# Designing a minibinder against Pseudomonas immunity protein 22

The target is immunity protein 22 of a Pseudomonas polymorphic toxin system.

Target sequence: MGSNKIVSIWTANTNWEPSTLRDVMSPEHSDDGDFLGSEFSEAFSLGFIDDDTVEADKIEPTNSLIDAIDGCSYDFDIASDMKNKNTPLTEAPIDTIVAIYDYSFSGTPKTTKIRNNLFTYRGRFEYQ

Starting binder: ERERILALAERYGLPLEPSRREALRSDDPTPIMYARPAGSTDLADFRAVDAAEAERLLEEGTHELRVRLQ

Predicted complex (target, then binder):
Amino acid sequence: MGSNKIVSIWTANTNWEPSTLRDVMSPEHSDDGDFLGSEFSEAFSLGFIDDDTVEADKIEPTNSLIDAIDGCSYDFDIASDMKNKNTPLTEAPIDTIVAIYDYSFSGTPKTTKIRNNLFTYRGRFEYQ
Amino acid sequence: ERERILALAERYGLPLEPSRREALRSDDPTPIMYARPAGSTDLADFRAVDAAEAERLLEEGTHELRVRLQ
């Protein structure tokens, strides 16, 4: 059995167009090419994030994180771990999923506003 | 194993698209076959199976199989 890999998951209910989500997730770089972050990474104080590890998408509204992960990399493995951890249904519907692979978020802040919409950290999951 | 999984996917018409839009994670992603009992609607019921088990399950018709390139 090899080392387990992890993914950190956030959700939101934004009613945004997909292009708005892309803008929020898009990193900025200085004239010298230095990473300056994205609105998302700044909101959660993530520091440097490798863009290749980020998956974000608008989804059909749901209260289920398992439904929300459908189509993401390792989605079946993540769904299994979500079930094993008794991951609760969300209180309100979500229409946005953000996954950052191989990154262990501290958990703080759990919720923050980005363009006046709440994004919530939902947990860390294993996907092998 | 890889070749067997790919052959089964072609034979049974299982999509081979990457499970994620950002396929840049690997230049040579590994195909993994997953199966869940027919009639299940729970994504968490999918379990990885090897090519031999996948072939048996496809022939039996008792399971739904999906391929992920990961």
């Amino acid at each position: 059995m090899g080392s387990n890999k992890i993914v950190s998951i956030w959700t939101a209910n934004t009613n945004w167009e997909p292009s708005t989500l892309r803008d929020v997730m898009s990193p900025e770089h200085s004239d010298d090419g230095d990473f300056l972050g994205s609105e998302f990474s700044e909101a959660f104080s993530l520091g440097f994030i490798d863009d290749d590890t980020v998956e974000a998408d608008k989804i059909e509204p749901t209260n289920s994180l398992i439904d929300a992960i459908d189509g993401c990399s390792y989605d079946f493995d993540i769904a299994s771990d979500m079930k094993n951890k008794n991951t609760p249904l969300t209180e309100a519907p979500i229409d946005t999923i953000v996954a950052i692979y191989d990154y262990s978020f501290s958990g703080t802040p759990k919720t923050t506003k980005i363009r006046n919409n709440l994004f919530t950290y939902r947990g860390r999951f294993e996907y092998q | 194993e890889r070749e067997r999984i790919l052959a089964l996917a072609e034979r049974y018409g299982l999509p081979l698209e990457p499970s994620r839009r950002e396929a840049l994670r690997s230049d040579d992603p590994t195909p993994i076959m997953y199966a869940r009992p027919a009639g299940s609607t729970d994504l968490a019921d999918f379990r990885a199976v090897d090519a031999a088990e996948a072939e048996r399950l496809l022939e039996e018709g008792t399971h739904e199989l999906r391929v992920r390139l990961q």

Every structure and every shift in binding that follows comes from computation, and none has been measured.

## Mutant 1: R25N and Y34E

We begin with R25N and Y34E together, and predicted binding is much weaker. In the starting design, our first baseline, the binder's loop residue R25 has no lasting contact, while its strand residue Y34 lies against target F76 and D77 and hydrogen-bonds to D77. The mutant cannot be placed reliably on the target. Trading an aromatic ring for an acid beside an aspartate is a plausible cause, though we cannot separate the two changes.

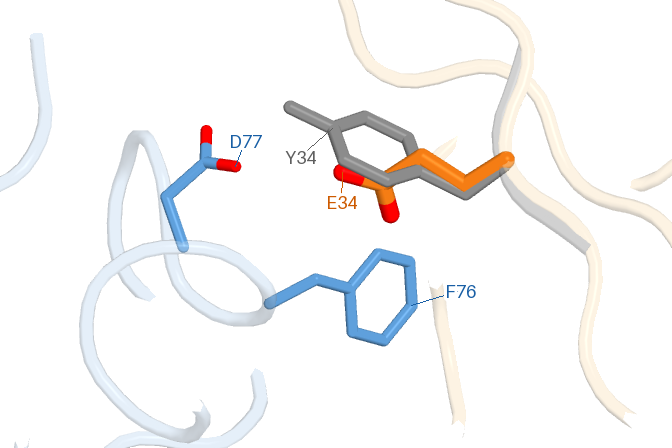
Y34E near target F76 and D77, with the mutant overlaid on the earlier pose; old side chains are gray, new ones orange and target residues blue. These views use one predicted model apiece and draw its polar contacts as dashes; only those that persist from model to model count as bonds in the text.

## Mutant 2: R20K

R20K is predicted to be tolerated, with binding about level. In the binder's loop, R20 only grazes target G71, whereas lysine rests against it and forms a backbone-to-backbone hydrogen bond. Binder A23 and L24 also pick up contacts, but binder R47 loses its hydrogen bond to target S80. Gains and losses may cancel, and we keep the baseline.

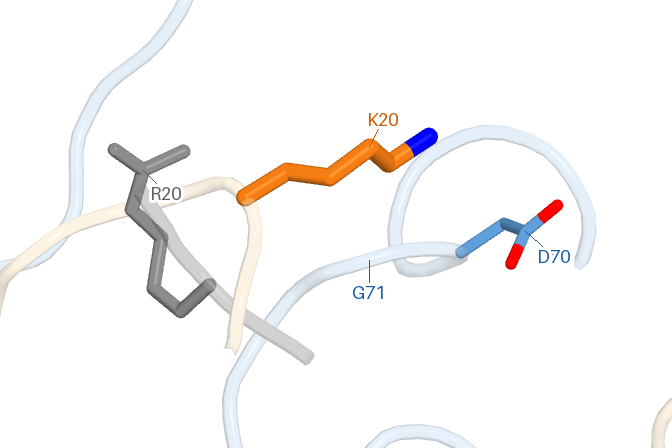
R20K near target D70 and G71, with the old binder overlaid on the new pose.

## Mutant 3: F46L

Next comes F46L, which is expected to hurt. The binder's loop residue F46 sits against F76 on a target helix, and with leucine no dependable pose emerges. Leucine is still hydrophobic, but it may be a poor substitute for a broad, flat ring.

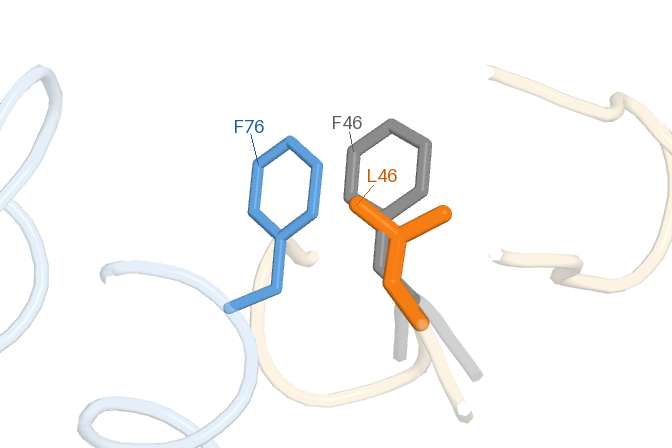
F46L beside target F76.

## Mutant 4: L24Y

L24Y is predicted to strengthen binding. Leucine at this binder loop position hardly reaches target D52, while the larger tyrosine settles against it. Elsewhere, binder R20 gains a salt bridge to target D70 and binder Q70 meets target S73, although binder R47 lets go of target S80. The benefit may come from the added reach or from these adjustments. This mutant becomes the baseline.

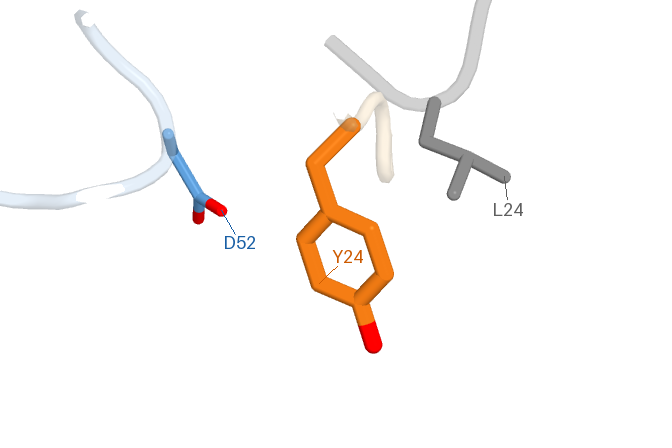
L24Y beside target D52, with the old binder overlaid on the new pose.

## Mutant 5: S19H and Y24H

With S19H and Y24H, predicted binding is weaker. Binder H24 touches target D52 just as tyrosine did. The clearer difference is at the binder's loop position 19, where serine hydrogen-bonds to the backbone of target G71 and contacts S73, but histidine merely brushes that area. That lost bond is a suspect, though either change could contribute.

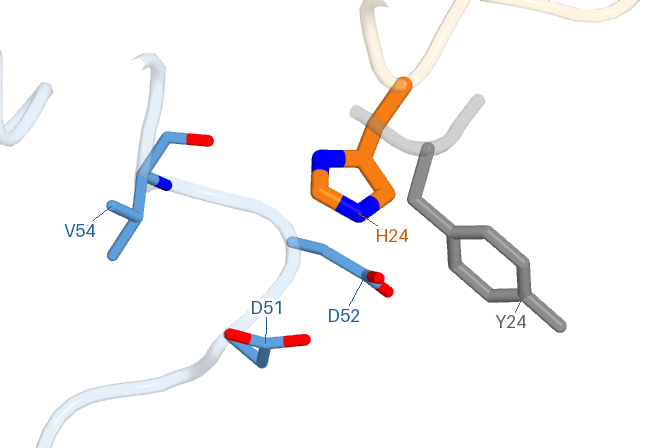
Y24H with target D51, D52 and V54.

## Mutant 6: S19T

S19T on its own is predicted to be damaging. Threonine lies against target C72 and S73 but lacks serine's hydrogen bond to G71, and neighbouring binder R20 loses its salt bridge to target D70. Both side chains carry a hydroxyl, so the added methyl group probably disturbs a close fit against the target's loop.

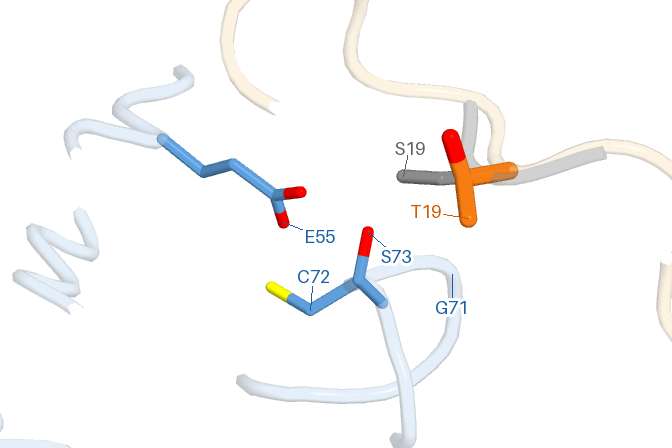
S19T with target E55, G71, C72 and S73.

## Mutant 7: R66L

R66L, on the binder's second strand, is predicted to weaken binding. Both arginine and leucine contact target F76, so the contacts offer no explanation. Arginine's flat, charged tip can pair well with an aromatic ring, and this part of the target is acidic, but those are only possibilities.

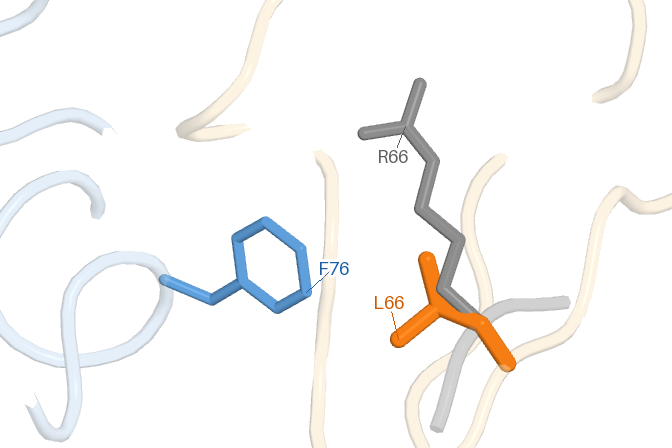
R66L beside target F76.

## Mutant 8: A44I and Q70A

Now take A44I with Q70A, a pair expected to hurt badly. At the binder's loop position 44, isoleucine contacts target A79 and S80, where alanine contacted A79 and K83. On the binder's second strand, cutting Q70 back to alanine removes its contact with target S73 and Y74, including a hydrogen bond to the Y74 backbone. The pose moves, and binder S19 and R20 lose their hydrogen bonds to the target's D70–G71 backbone. Added bulk, the missing anchor or both could be responsible.

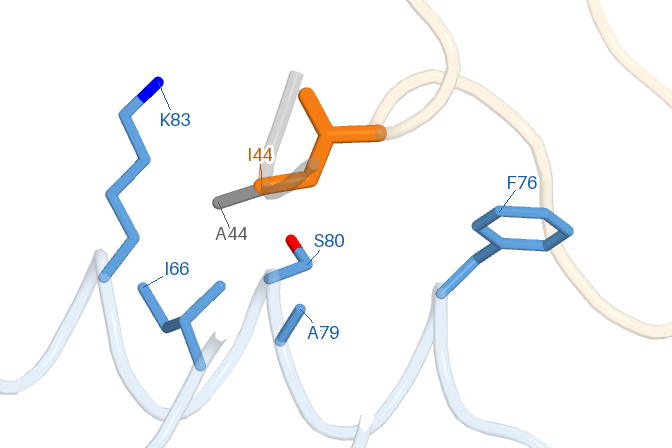
A44I with target I66, F76, A79, S80 and K83.

## Mutant 9: S19P and Y34L

Predicted binding is far weaker with S19P and Y34L. Binder S19 and Y34 hydrogen-bond to target G71 and D77 respectively, and the mutant has no trustworthy pose. Neither new side chain has a hydroxyl, and proline also constrains the loop. We cannot say which matters more.

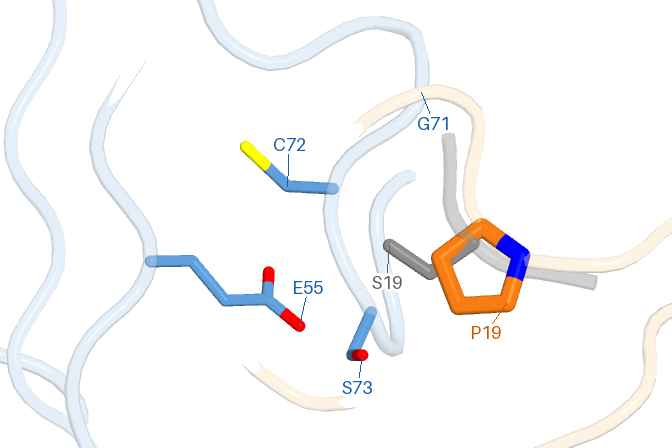
S19P near target E55, G71, C72 and S73, with the mutant overlaid on the earlier pose.

## Mutant 10: F46L

We return to F46L, now with Y24 in place, and it is predicted to be very damaging. This time leucine does contact target F76, as phenylalanine does, and binder Y24 adds a contact with target E55. The contacts alone do not account for the drop. Together with mutant 3, it suggests that F76 prefers an aromatic partner here.

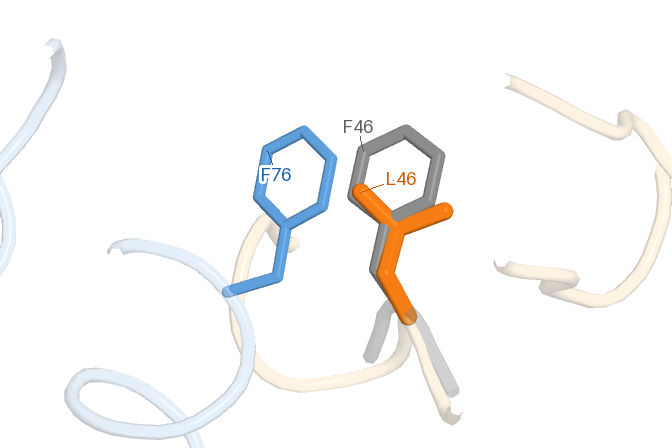
F46L next to target F76.

## Mutant 11: R20I and A23E

Combining R20I and A23E is predicted to weaken binding sharply. Binder I20 keeps the contact and backbone bond with target G71, but loses arginine's salt bridge and hydrogen bond to D70. Further along the binder's loop, A23 only skims target V54 and E55, whereas E23 presses against E55, acid against acid. Both changes make the binder more negative beside an acidic surface, which may explain the result.

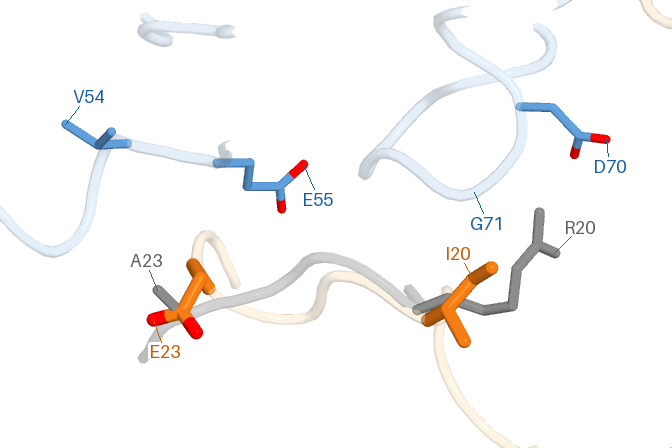
R20I and A23E with target V54, E55, D70 and G71.

## Mutant 12: R21K

R21K preserves the charge, yet it is expected to hurt. The binder's loop residue R21 lies across target E55, D57, G71 and C72, with a salt bridge to D57 and a hydrogen bond to the D70 backbone. Lysine keeps that hydrogen bond and reaches target I97, but gives up the salt bridge and the contacts with E55 and G71. Arginine's broader tip seems better at spanning this site.

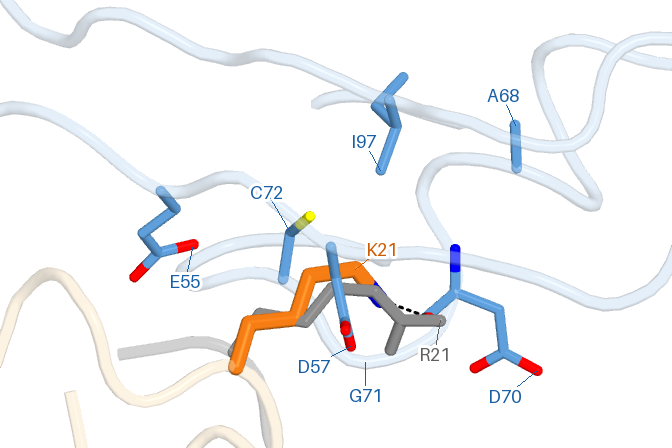
R21K with target E55, D57, A68, D70, G71, C72 and I97.

## Mutant 13: A23I and R68K

A23I with R68K is predicted to be advantageous. Where binder A23 had only glancing contacts, isoleucine nestles against target M25 and A56 and makes a backbone-to-backbone hydrogen bond with A56. On the binder's second strand, K68 keeps arginine's salt bridge to target D75 and its contact with F76. Binder E22 also gains a salt bridge to target R22, and binder R21 reaches target A68 and I97. The new hydrophobic contact is the likelier source, but neither change is tested alone. We carry both into the new baseline.

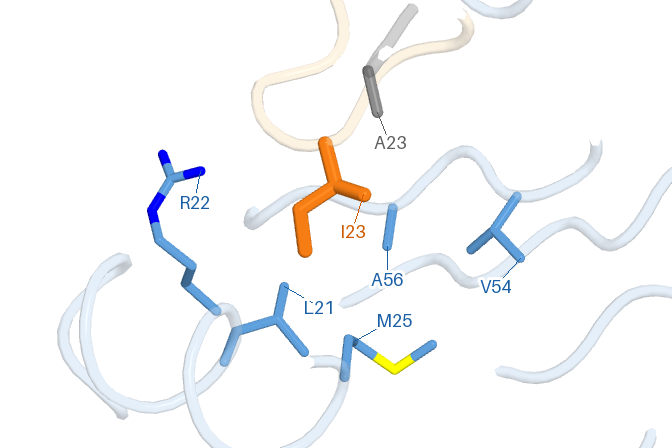
A23I with target L21, R22, M25, V54 and A56.

## Mutant 14: A44R

For A44R, predicted binding is much weaker. Like alanine, arginine contacts A79 and K83 on the target's helix, but it brings a positive charge close to that lysine. Binder D42 loses its salt bridge to K83, and binder L43 loses touch with target I66. Repulsion and crowding are both likely contributors.

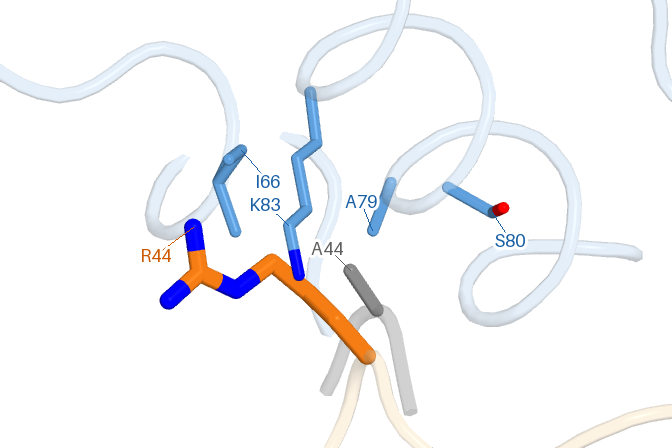
A44R with target I66, A79, S80 and K83.

## Mutant 15: Y24Q

Y24Q is expected to help. In this baseline binder Y24 rests on target E55, and glutamine does the same, so the differences lie nearby. Binder R21 trades its contact with target I97 for a salt bridge to D57, binder I23 reaches target V54, and binder E22 gains a backbone hydrogen bond with target R22. Binder D27 also no longer sits near the like-charged target D52. Perhaps glutamine lets the loop seat better now that I23 is present. It joins the baseline.

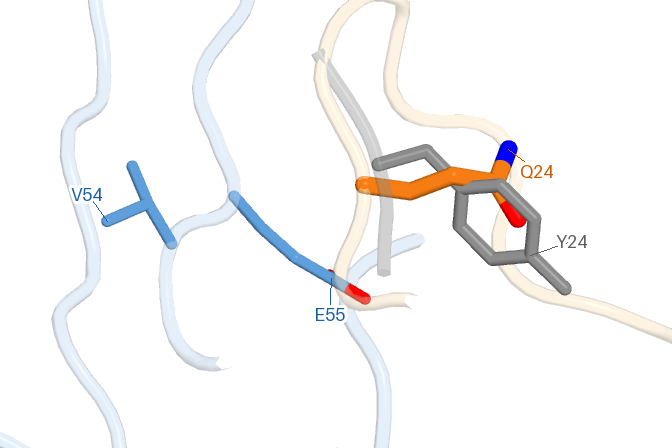
Y24Q with target V54 and E55.

## Mutant 16: R20K

R20K on this baseline again leaves predicted binding about the same. Lysine retains the contact and backbone bond with target G71 but drops the salt bridge to D70, and binder R21 loses its hydrogen bond to target A68. That salt bridge appears dispensable, at least while the positive charge remains. We stay with arginine.

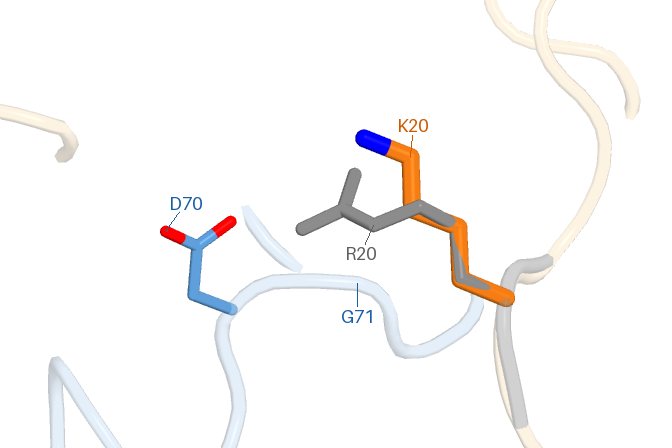
R20K next to target D70 and G71.

## Mutant 17: I23L and Y34L

I23L and Y34L together are predicted to weaken binding greatly. Binder L23 keeps most of isoleucine's contacts, exchanging target V54 for E55. Binder L34 still touches target F76 but loses D77 and its hydrogen bond, while binder S19 swaps its bonds to target E55 and G71 for one to S73. Every mutant lacking Y34 fares much worse in the predictions, though each also carries a second change.

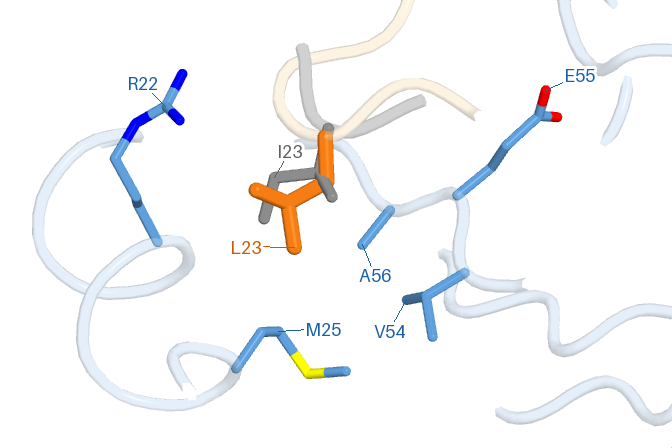
I23L with target R22, M25, V54, E55 and A56.

## What this target wants

The best design is mutant 15, which differs from the start by A23I, L24Q and R68K and has much stronger predicted binding.

Final binder: ERERILALAERYGLPLEPSRREIQRSDDPTPIMYARPAGSTDLADFRAVDAAEAERLLEEGTHELRVKLQ

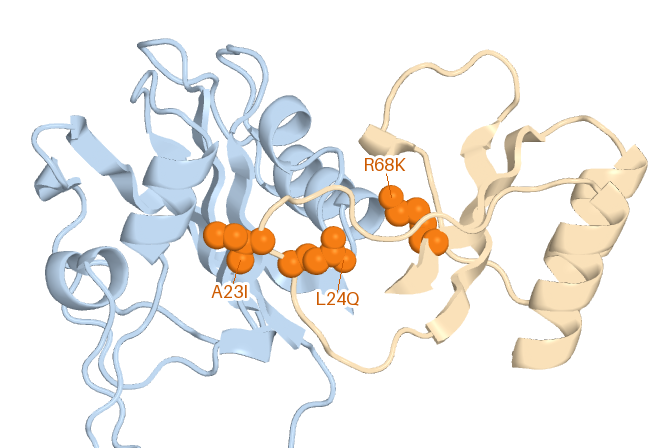
The final complex, with the target pale blue, the binder pale orange and the side chains that differ from the start as orange spheres.

The predictions favor a binder that holds two neighbouring patches. Around target F76, they favor phenylalanine at binder position 46, arginine at 66 and probably tyrosine at 34, which also bonds to target D77. Binder L43 adds hydrophobic contact, a basic residue at 68 pairs with target D75, and Q70 bonds to the target's Y74 backbone. Binder position 44 does best as a small alanine, with the acidic D42 and D45 facing target K83.

At the other patch, binder residues 19 to 26 run along the target's D52–D57 stretch and its loop around G71, making many backbone hydrogen bonds. Here the predictions favor serine at binder position 19, arginine or lysine at 20, arginine at 21, probably isoleucine at 23, and glutamine at 24 alongside it.

They argue against leucine in place of binder F46 or R66, extra bulk at 19, and positive charge next to target K83. Less certainly, they discourage removing binder Y34 or Q70, or placing an acid against target E55 or D77.